# A nanobody against a nucleotidyltransferase domain

A surface that mixes exposed aromatic rings with charged side chains poses a double problem: a binder must cover the rings while replacing the water it strips from nearby polar groups. Such a site, largely helical, was addressed here on a nucleotidyltransferase domain-containing protein from Planctomycetota. All structures and binding effects were a model's predictions, and none was measured.

Target sequence: MDKNAVLEILSRFRKALESKDIRIAKMILFGSYATGTYKEGSDIDVVVISEDFSGKDYWERIDILSDAIYKVFEPIEAVAMTLEEWEKKESSVVDYVKDGEVIYG

Starting nanobody (VHH): QVQLVESGGGLVQPGRSLRLSCAASGYNIRLGAPAWYRQAPGKQRELVASIVSDGDTNYADSVKGRFTISRDNGKNTVYLQMNSLKPEDTAVYYCNVGGRVYWGQGTQVTVSS

Residues are numbered sequentially along each chain, without an antibody numbering scheme. In the starting complex, the binder's three CDR loops and part of its framework surrounded the target's Tyr70. CDR2 also met the target's Asp67, Lys71 and Phe73, while CDR3 reached Trp59 and Glu77. Each candidate was made by mutating the current lead, the best design up to that point, and was compared with it.

## The helical face and its charged rim

The first candidate combined G32N in CDR1 with G98Y in CDR3. The binder's Gly32 had grazed the target's Asp63 and Ser66, and Gly98 had grazed Ile62 and Ser66. The candidate was predicted to bind more tightly and became the current lead. Tyr98 lay against Ile62 and Ser66, while Asn32 only brushed Asp63 and Asp67. The target's Asp63 also exchanged a hydrogen bond from the binder's Tyr27 for a salt bridge with Arg30. The ring plausibly covered surface that glycine had left bare, but neither mutation was tested alone.

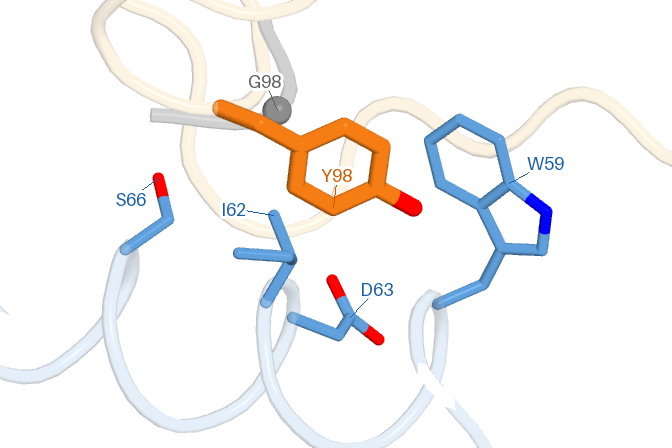
G98Y beside the target's Trp59, Ile62, Asp63 and Ser66, with the old side chain gray, the new one orange and target residues blue. Throughout, dashed lines are the polar contacts of just the one model drawn; the description keeps to bonds found in a majority of the models.

R100T and Y102M were made together in CDR3. The binder's Arg100 had formed salt bridges with the target's Asp43 and Glu77, and Tyr102 had rested against Trp59. Predicted binding was impaired, and the pair was dropped. Neither new side chain kept a steady hold on the target. Charge pairing and aromatic packing vanished together, so the cost could not be divided between them.

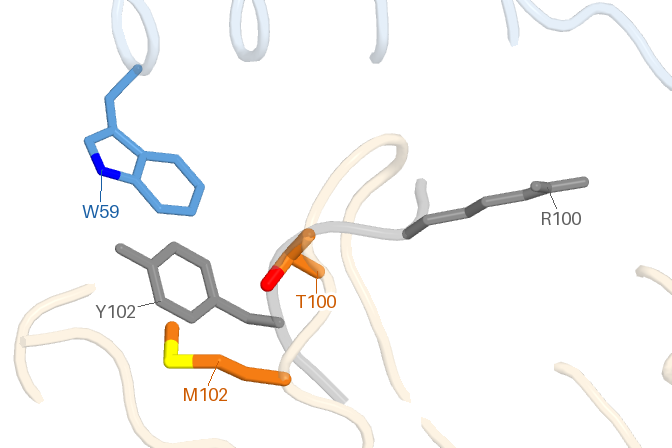
R100T and Y102M with the target's Trp59, the old binder laid onto the new pose.

D54Q altered a CDR2 aspartate that had formed a salt bridge with the target's Lys71. It yielded a much looser predicted binder. Gln54 found no lasting partner, the binder's Tyr37 lost its hold on the target's Tyr70, and Ala33 left Asp67. Glutamine is polar but neutral, so the ion pair may have helped seat the surrounding interface.

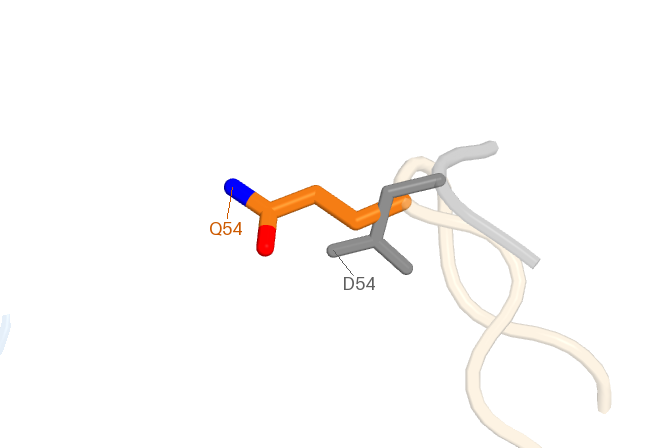
D54Q, the old binder laid onto the new pose, with no target residue close enough to draw.

R100Y changed only the arginine that paired with the target's Asp43 and Glu77. Its computed effect was to weaken binding. Tyr100 made no persistent contact, although the backbone of the binder's Tyr98 gained a hydrogen bond to the target's Tyr70. As with threonine, a neutral residue apparently could not replace a positive charge facing this acidic patch.

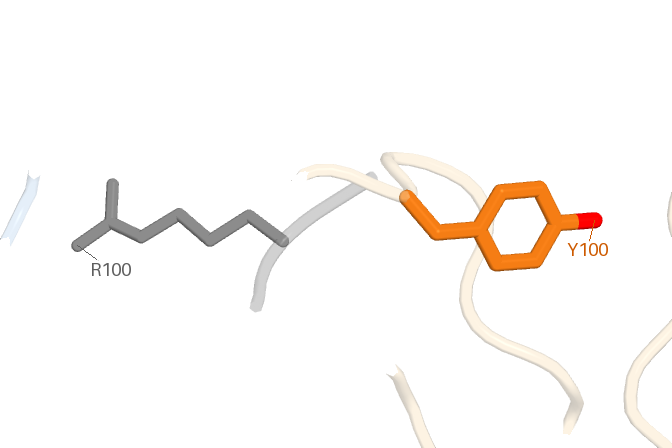
R100Y, the old binder laid onto the new pose, with no target residue within drawing range.

V97T put a hydroxyl on a CDR3 side chain that had lightly touched the target's Ser66 and Tyr70. In the model, this mutant looked like a step backward. Thr97 still grazed Tyr70, and the binder's Tyr98 again gained its backbone hydrogen bond. These small changes did not explain the loss.

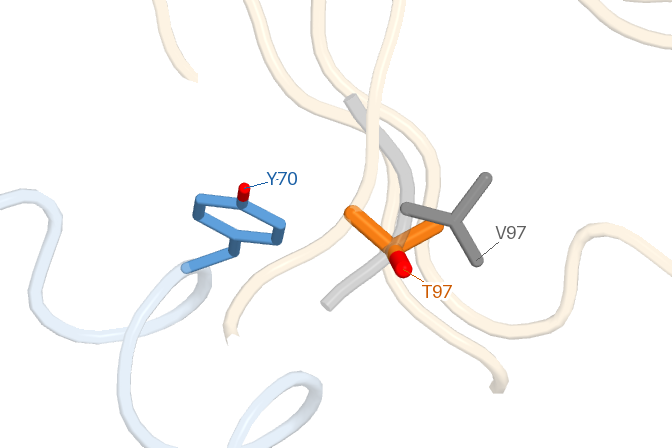
V97T beside the target's Tyr70.

## Around the target's Tyr70 and Lys71

V52A shortened a CDR2 side chain that had lain against the target's Tyr70 and Lys71. The candidate was expected to bind far more loosely. Ala52 retained Lys71 but no longer reached Tyr70, suggesting that valine's methyl groups formed an important part of the wall around that ring.

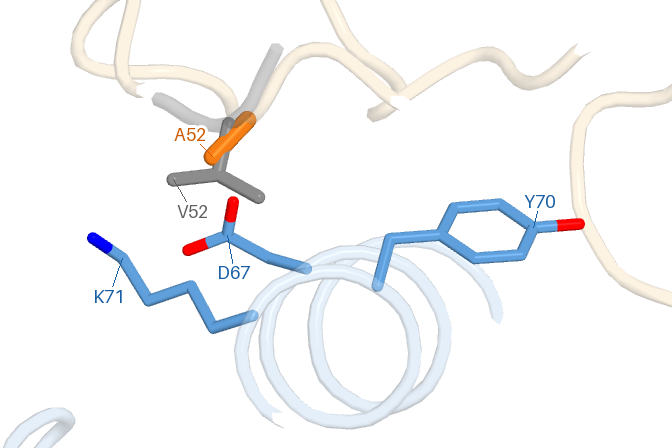
V52A with the target's Asp67, Tyr70 and Lys71.

S50T added a methyl group to the binder's Ser50, which had hydrogen-bonded to the backbone of the target's Tyr70 and nestled against Tyr70 and Phe73. Modelled binding suffered. Thr50 touched both rings but lost the hydrogen bond. The binder's Ala33 gained a backbone hydrogen bond to Tyr70 but left Asp67, and Tyr37 lost Tyr70. The branch probably disturbed a close fit.

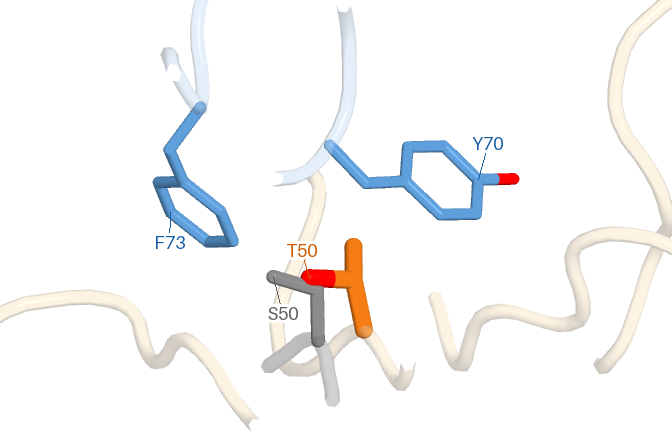
S50T with the target's Tyr70 and Phe73.

D54H returned to the aspartate paired with the target's Lys71. It produced a far poorer predicted binder, which the model could not place reliably. Histidine, like glutamine, lacks a negative charge, strengthening the inference that this position needed one.

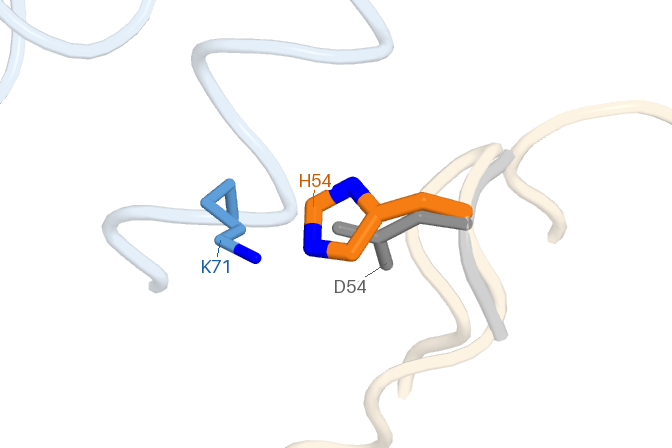
D54H near the target's Lys71, the variant laid onto the earlier design's pose.

P34M replaced a CDR1 proline that had only skimmed the target's Tyr70. The predicted effect was to strengthen binding, and this candidate became the current lead. Met34 hardly touched Tyr70 either. The backbone of the binder's Tyr98 gained a hydrogen bond to that residue, while Leu47 lost contact with it. The same bond had appeared in poorer candidates, so the contacts offered little explanation. Removing proline may have let the backbone settle differently.

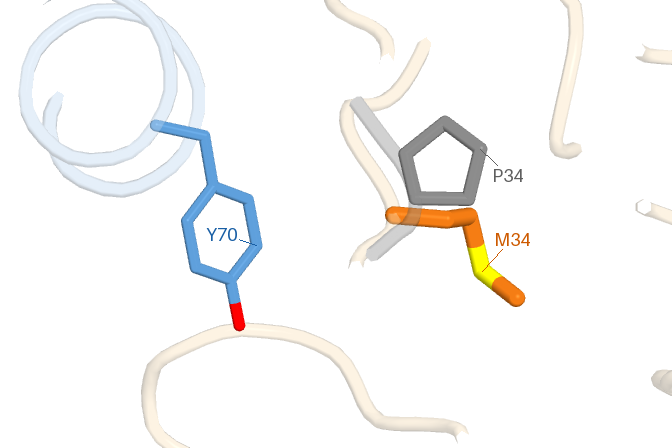
P34M beside the target's Tyr70.

S50W put a large ring in place of the serine that met the target's Tyr70 and Phe73. By prediction, the mutant was a setback. Trp50 kept both contacts and a hydrogen bond to the Tyr70 backbone, but the binder's Ala35, Val52 and Asn58 each lost an interaction with Tyr70. The binder's Tyr27 and Asn32 gained contacts with the target's Asp63, evidently without compensating. The indole seemed to fit at its neighbors' expense.

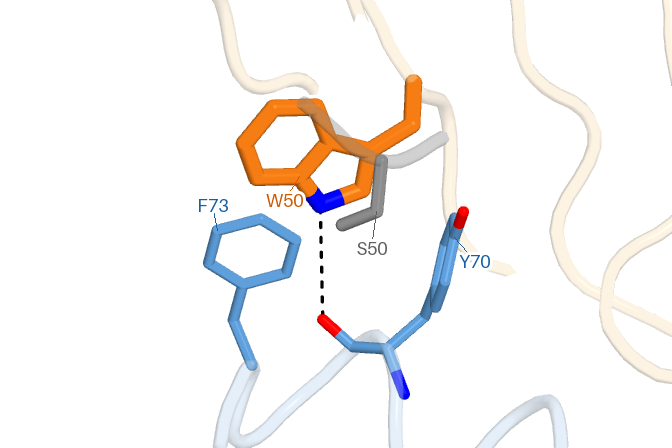
S50W with the target's Tyr70 and Phe73.

S50R and S53I were combined in CDR2. The binder's Ser50 had adjoined the target's Tyr70 and Phe73, while Ser53 had hydrogen-bonded to Asp67 through both backbone and side chain. Far looser binding was predicted, and no dependable binding orientation emerged. Crowding by arginine, loss of the Ser53 hydroxyl, or both could have been responsible.

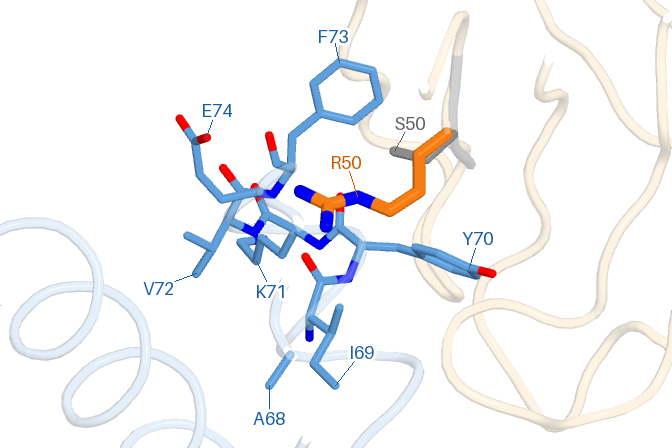
S50R with the target's Ala68 through Glu74, the variant laid onto the earlier design's pose.

## The strand and the neighboring helical surface

G99P replaced a CDR3 glycine that had made only glancing contact with the target's Tyr58 and Ile62. Computed binding improved, making this the current lead. Pro99 sat against the target's helical Ile69 and the strand residue Glu77. The binder's Val2 gained contact with Trp59, Asn32 hydrogen-bonded to Asp63, and Leu47 regained Tyr70, while Tyr98 gave up its interactions with Ser66, Ile69 and Tyr70. Proline probably supplied nonpolar surface while stiffening the loop in a useful shape.

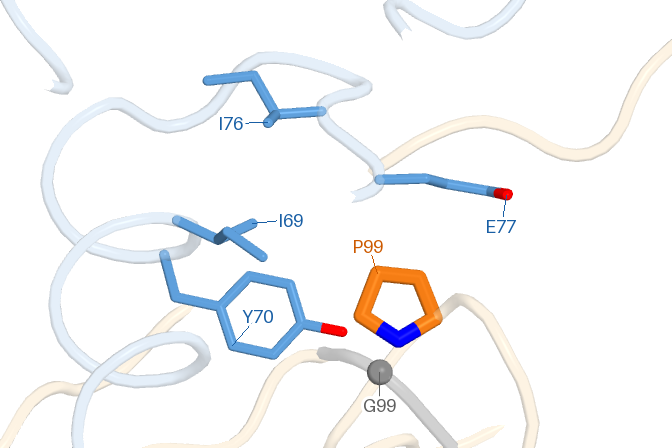
G99P with the target's Ile69, Tyr70, Ile76 and Glu77, the old binder laid onto the new pose.

S50I exchanged the serine beside the target's Tyr70 and Phe73 for a branched hydrocarbon. This gave a much weaker predicted binder with no trustworthy placement. Isoleucine branches like threonine and has no side-chain hydrogen-bonding group. Because the larger tryptophan had cost less, shape and hydrogen bonding probably mattered alongside size.

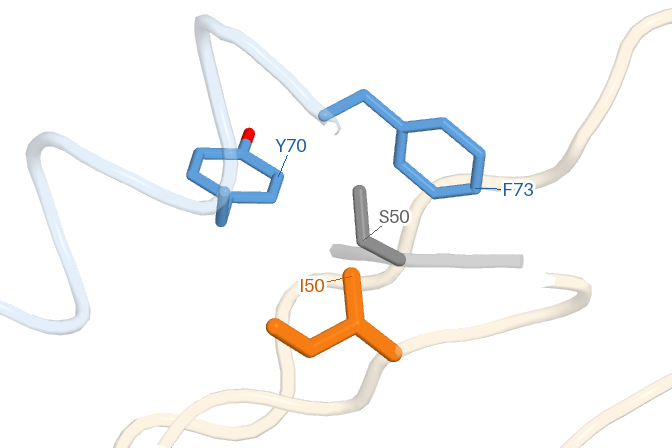
S50I with the target's Tyr70 and Phe73.

A35Y enlarged a CDR1 alanine whose methyl group had rested against the target's Tyr70. Its modelled effect was to weaken binding sharply, leaving the complex uncertain. The small residue had probably left room for the target's ring, which a second tyrosine would have contested.

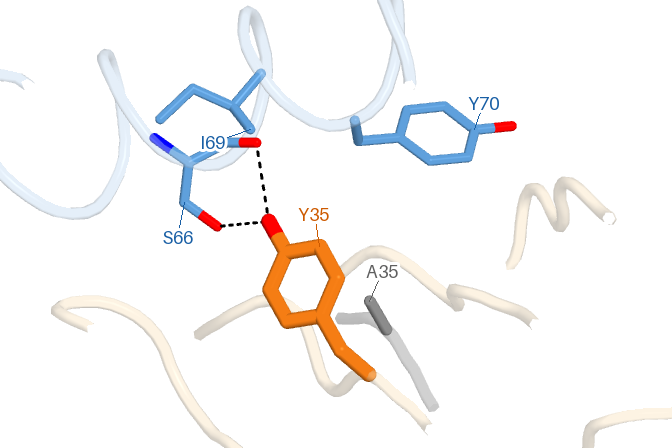
A35Y with the target's Ser66, Ile69 and Tyr70.

V52D introduced an acid where the binder's valine had touched the target's Tyr70 and Lys71. The mutant looked like a large step backward in the prediction, and could not be positioned with confidence. Despite the nearby lysine, a carboxylate was probably a poor substitute for nonpolar contact with the ring, and the target's Asp67 may have repelled it.

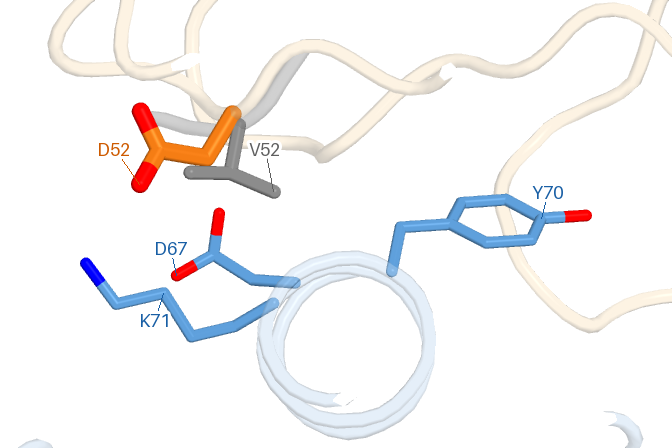
V52D with the target's Asp67, Tyr70 and Lys71, the variant laid onto the earlier design's pose.

S53F changed only the serine that hydrogen-bonded to the target's Asp67. The candidate was predicted to bind much more loosely, without a well-defined complex. Phenylalanine, like the isoleucine tried earlier, added bulk and removed a hydroxyl, a likely mismatch for a carboxylate partner.

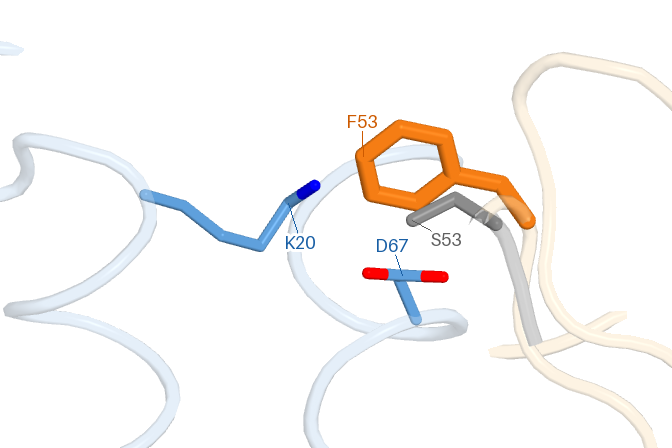
S53F with the target's Lys20 and Asp67, the variant laid onto the earlier design's pose.

V52R placed a long, positive side chain at the valine adjoining the target's Tyr70 and Lys71. Expected binding was severely impaired, and the model found no convincing arrangement. Repulsion from Lys71 was possible, but alanine, aspartate and arginine together pointed more simply to a need for valine's compact nonpolar shape.

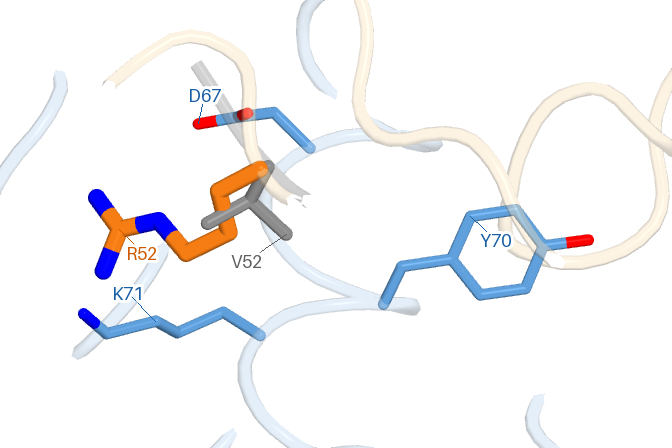
V52R with the target's Asp67, Tyr70 and Lys71, the variant laid onto the earlier design's pose.

## The edge at the target's Trp59

N28R altered a CDR1 asparagine that had lain against the target's Trp59. It yielded a predicted binder about equivalent to the current lead and was not kept. Arg28 only brushed the target's Asp57 and Trp59, forming no salt bridge. This peripheral position seemed to tolerate the change without profiting from it.

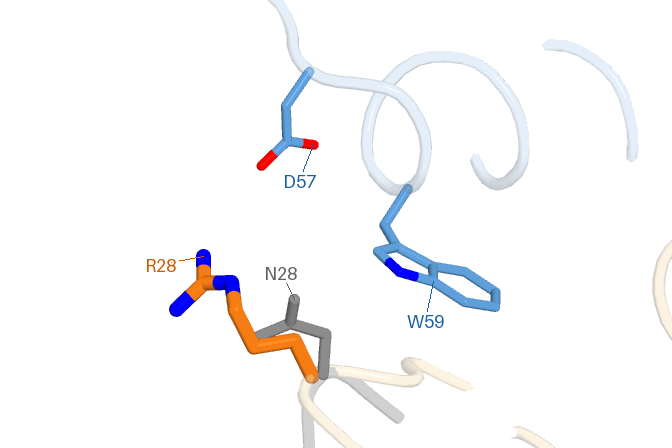
N28R with the target's Asp57 and Trp59.

## What this target wants from a binder

The best design carried G32N, P34M, G98Y and G99P. It was predicted to bind far better than the starting nanobody, through a confidently modelled interface.

Final sequence: QVQLVESGGGLVQPGRSLRLSCAASGYNIRLNAMAWYRQAPGKQRELVASIVSDGDTNYADSVKGRFTISRDNGKNTVYLQMNSLKPEDTAVYYCNVYPRVYWGQGTQVTVSS

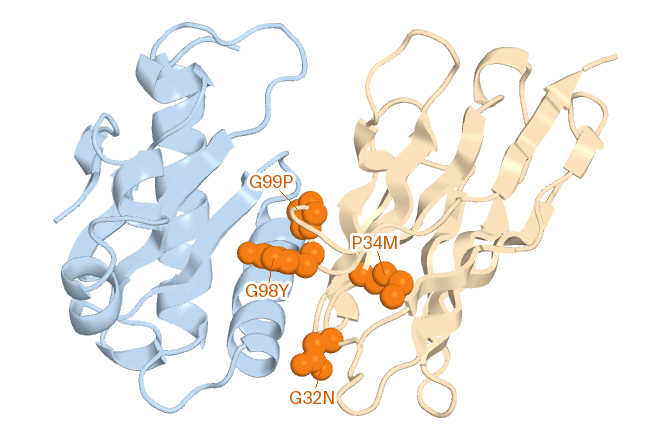
The whole final complex, with the target pale blue, the binder pale orange and side chains that differ from the start as orange spheres.

The predictions favored a close-fitting enclosure for the target's Tyr70, with small Ala35, hydrogen-bonding Ser50 and nonpolar Val52 on the binder. The binder's Tyr37, Leu47, Asn58 and Asn96 also met that residue but were never varied. Around it, the model preferred matched polar partners: the binder's Ser53 for the target's Asp67, a negative Asp54 for Lys71, and Arg100 near Glu77, although that arginine ended up lying against Glu77 and Val79 without its original salt bridges.

The predicted gains came from CDR1 and CDR3 positions that had scarcely touched the target. They favored methionine over proline at binder position 34, Pro99 against the target's Ile69 and Glu77, and, as a pair, Asn32 at Asp63 with Tyr98 against Ile62 and Leu65. They argued against enlarging binder positions 35 and 50, shrinking or charging 52, putting bulky nonpolar groups at 53, and removing the charge at 54 or 100.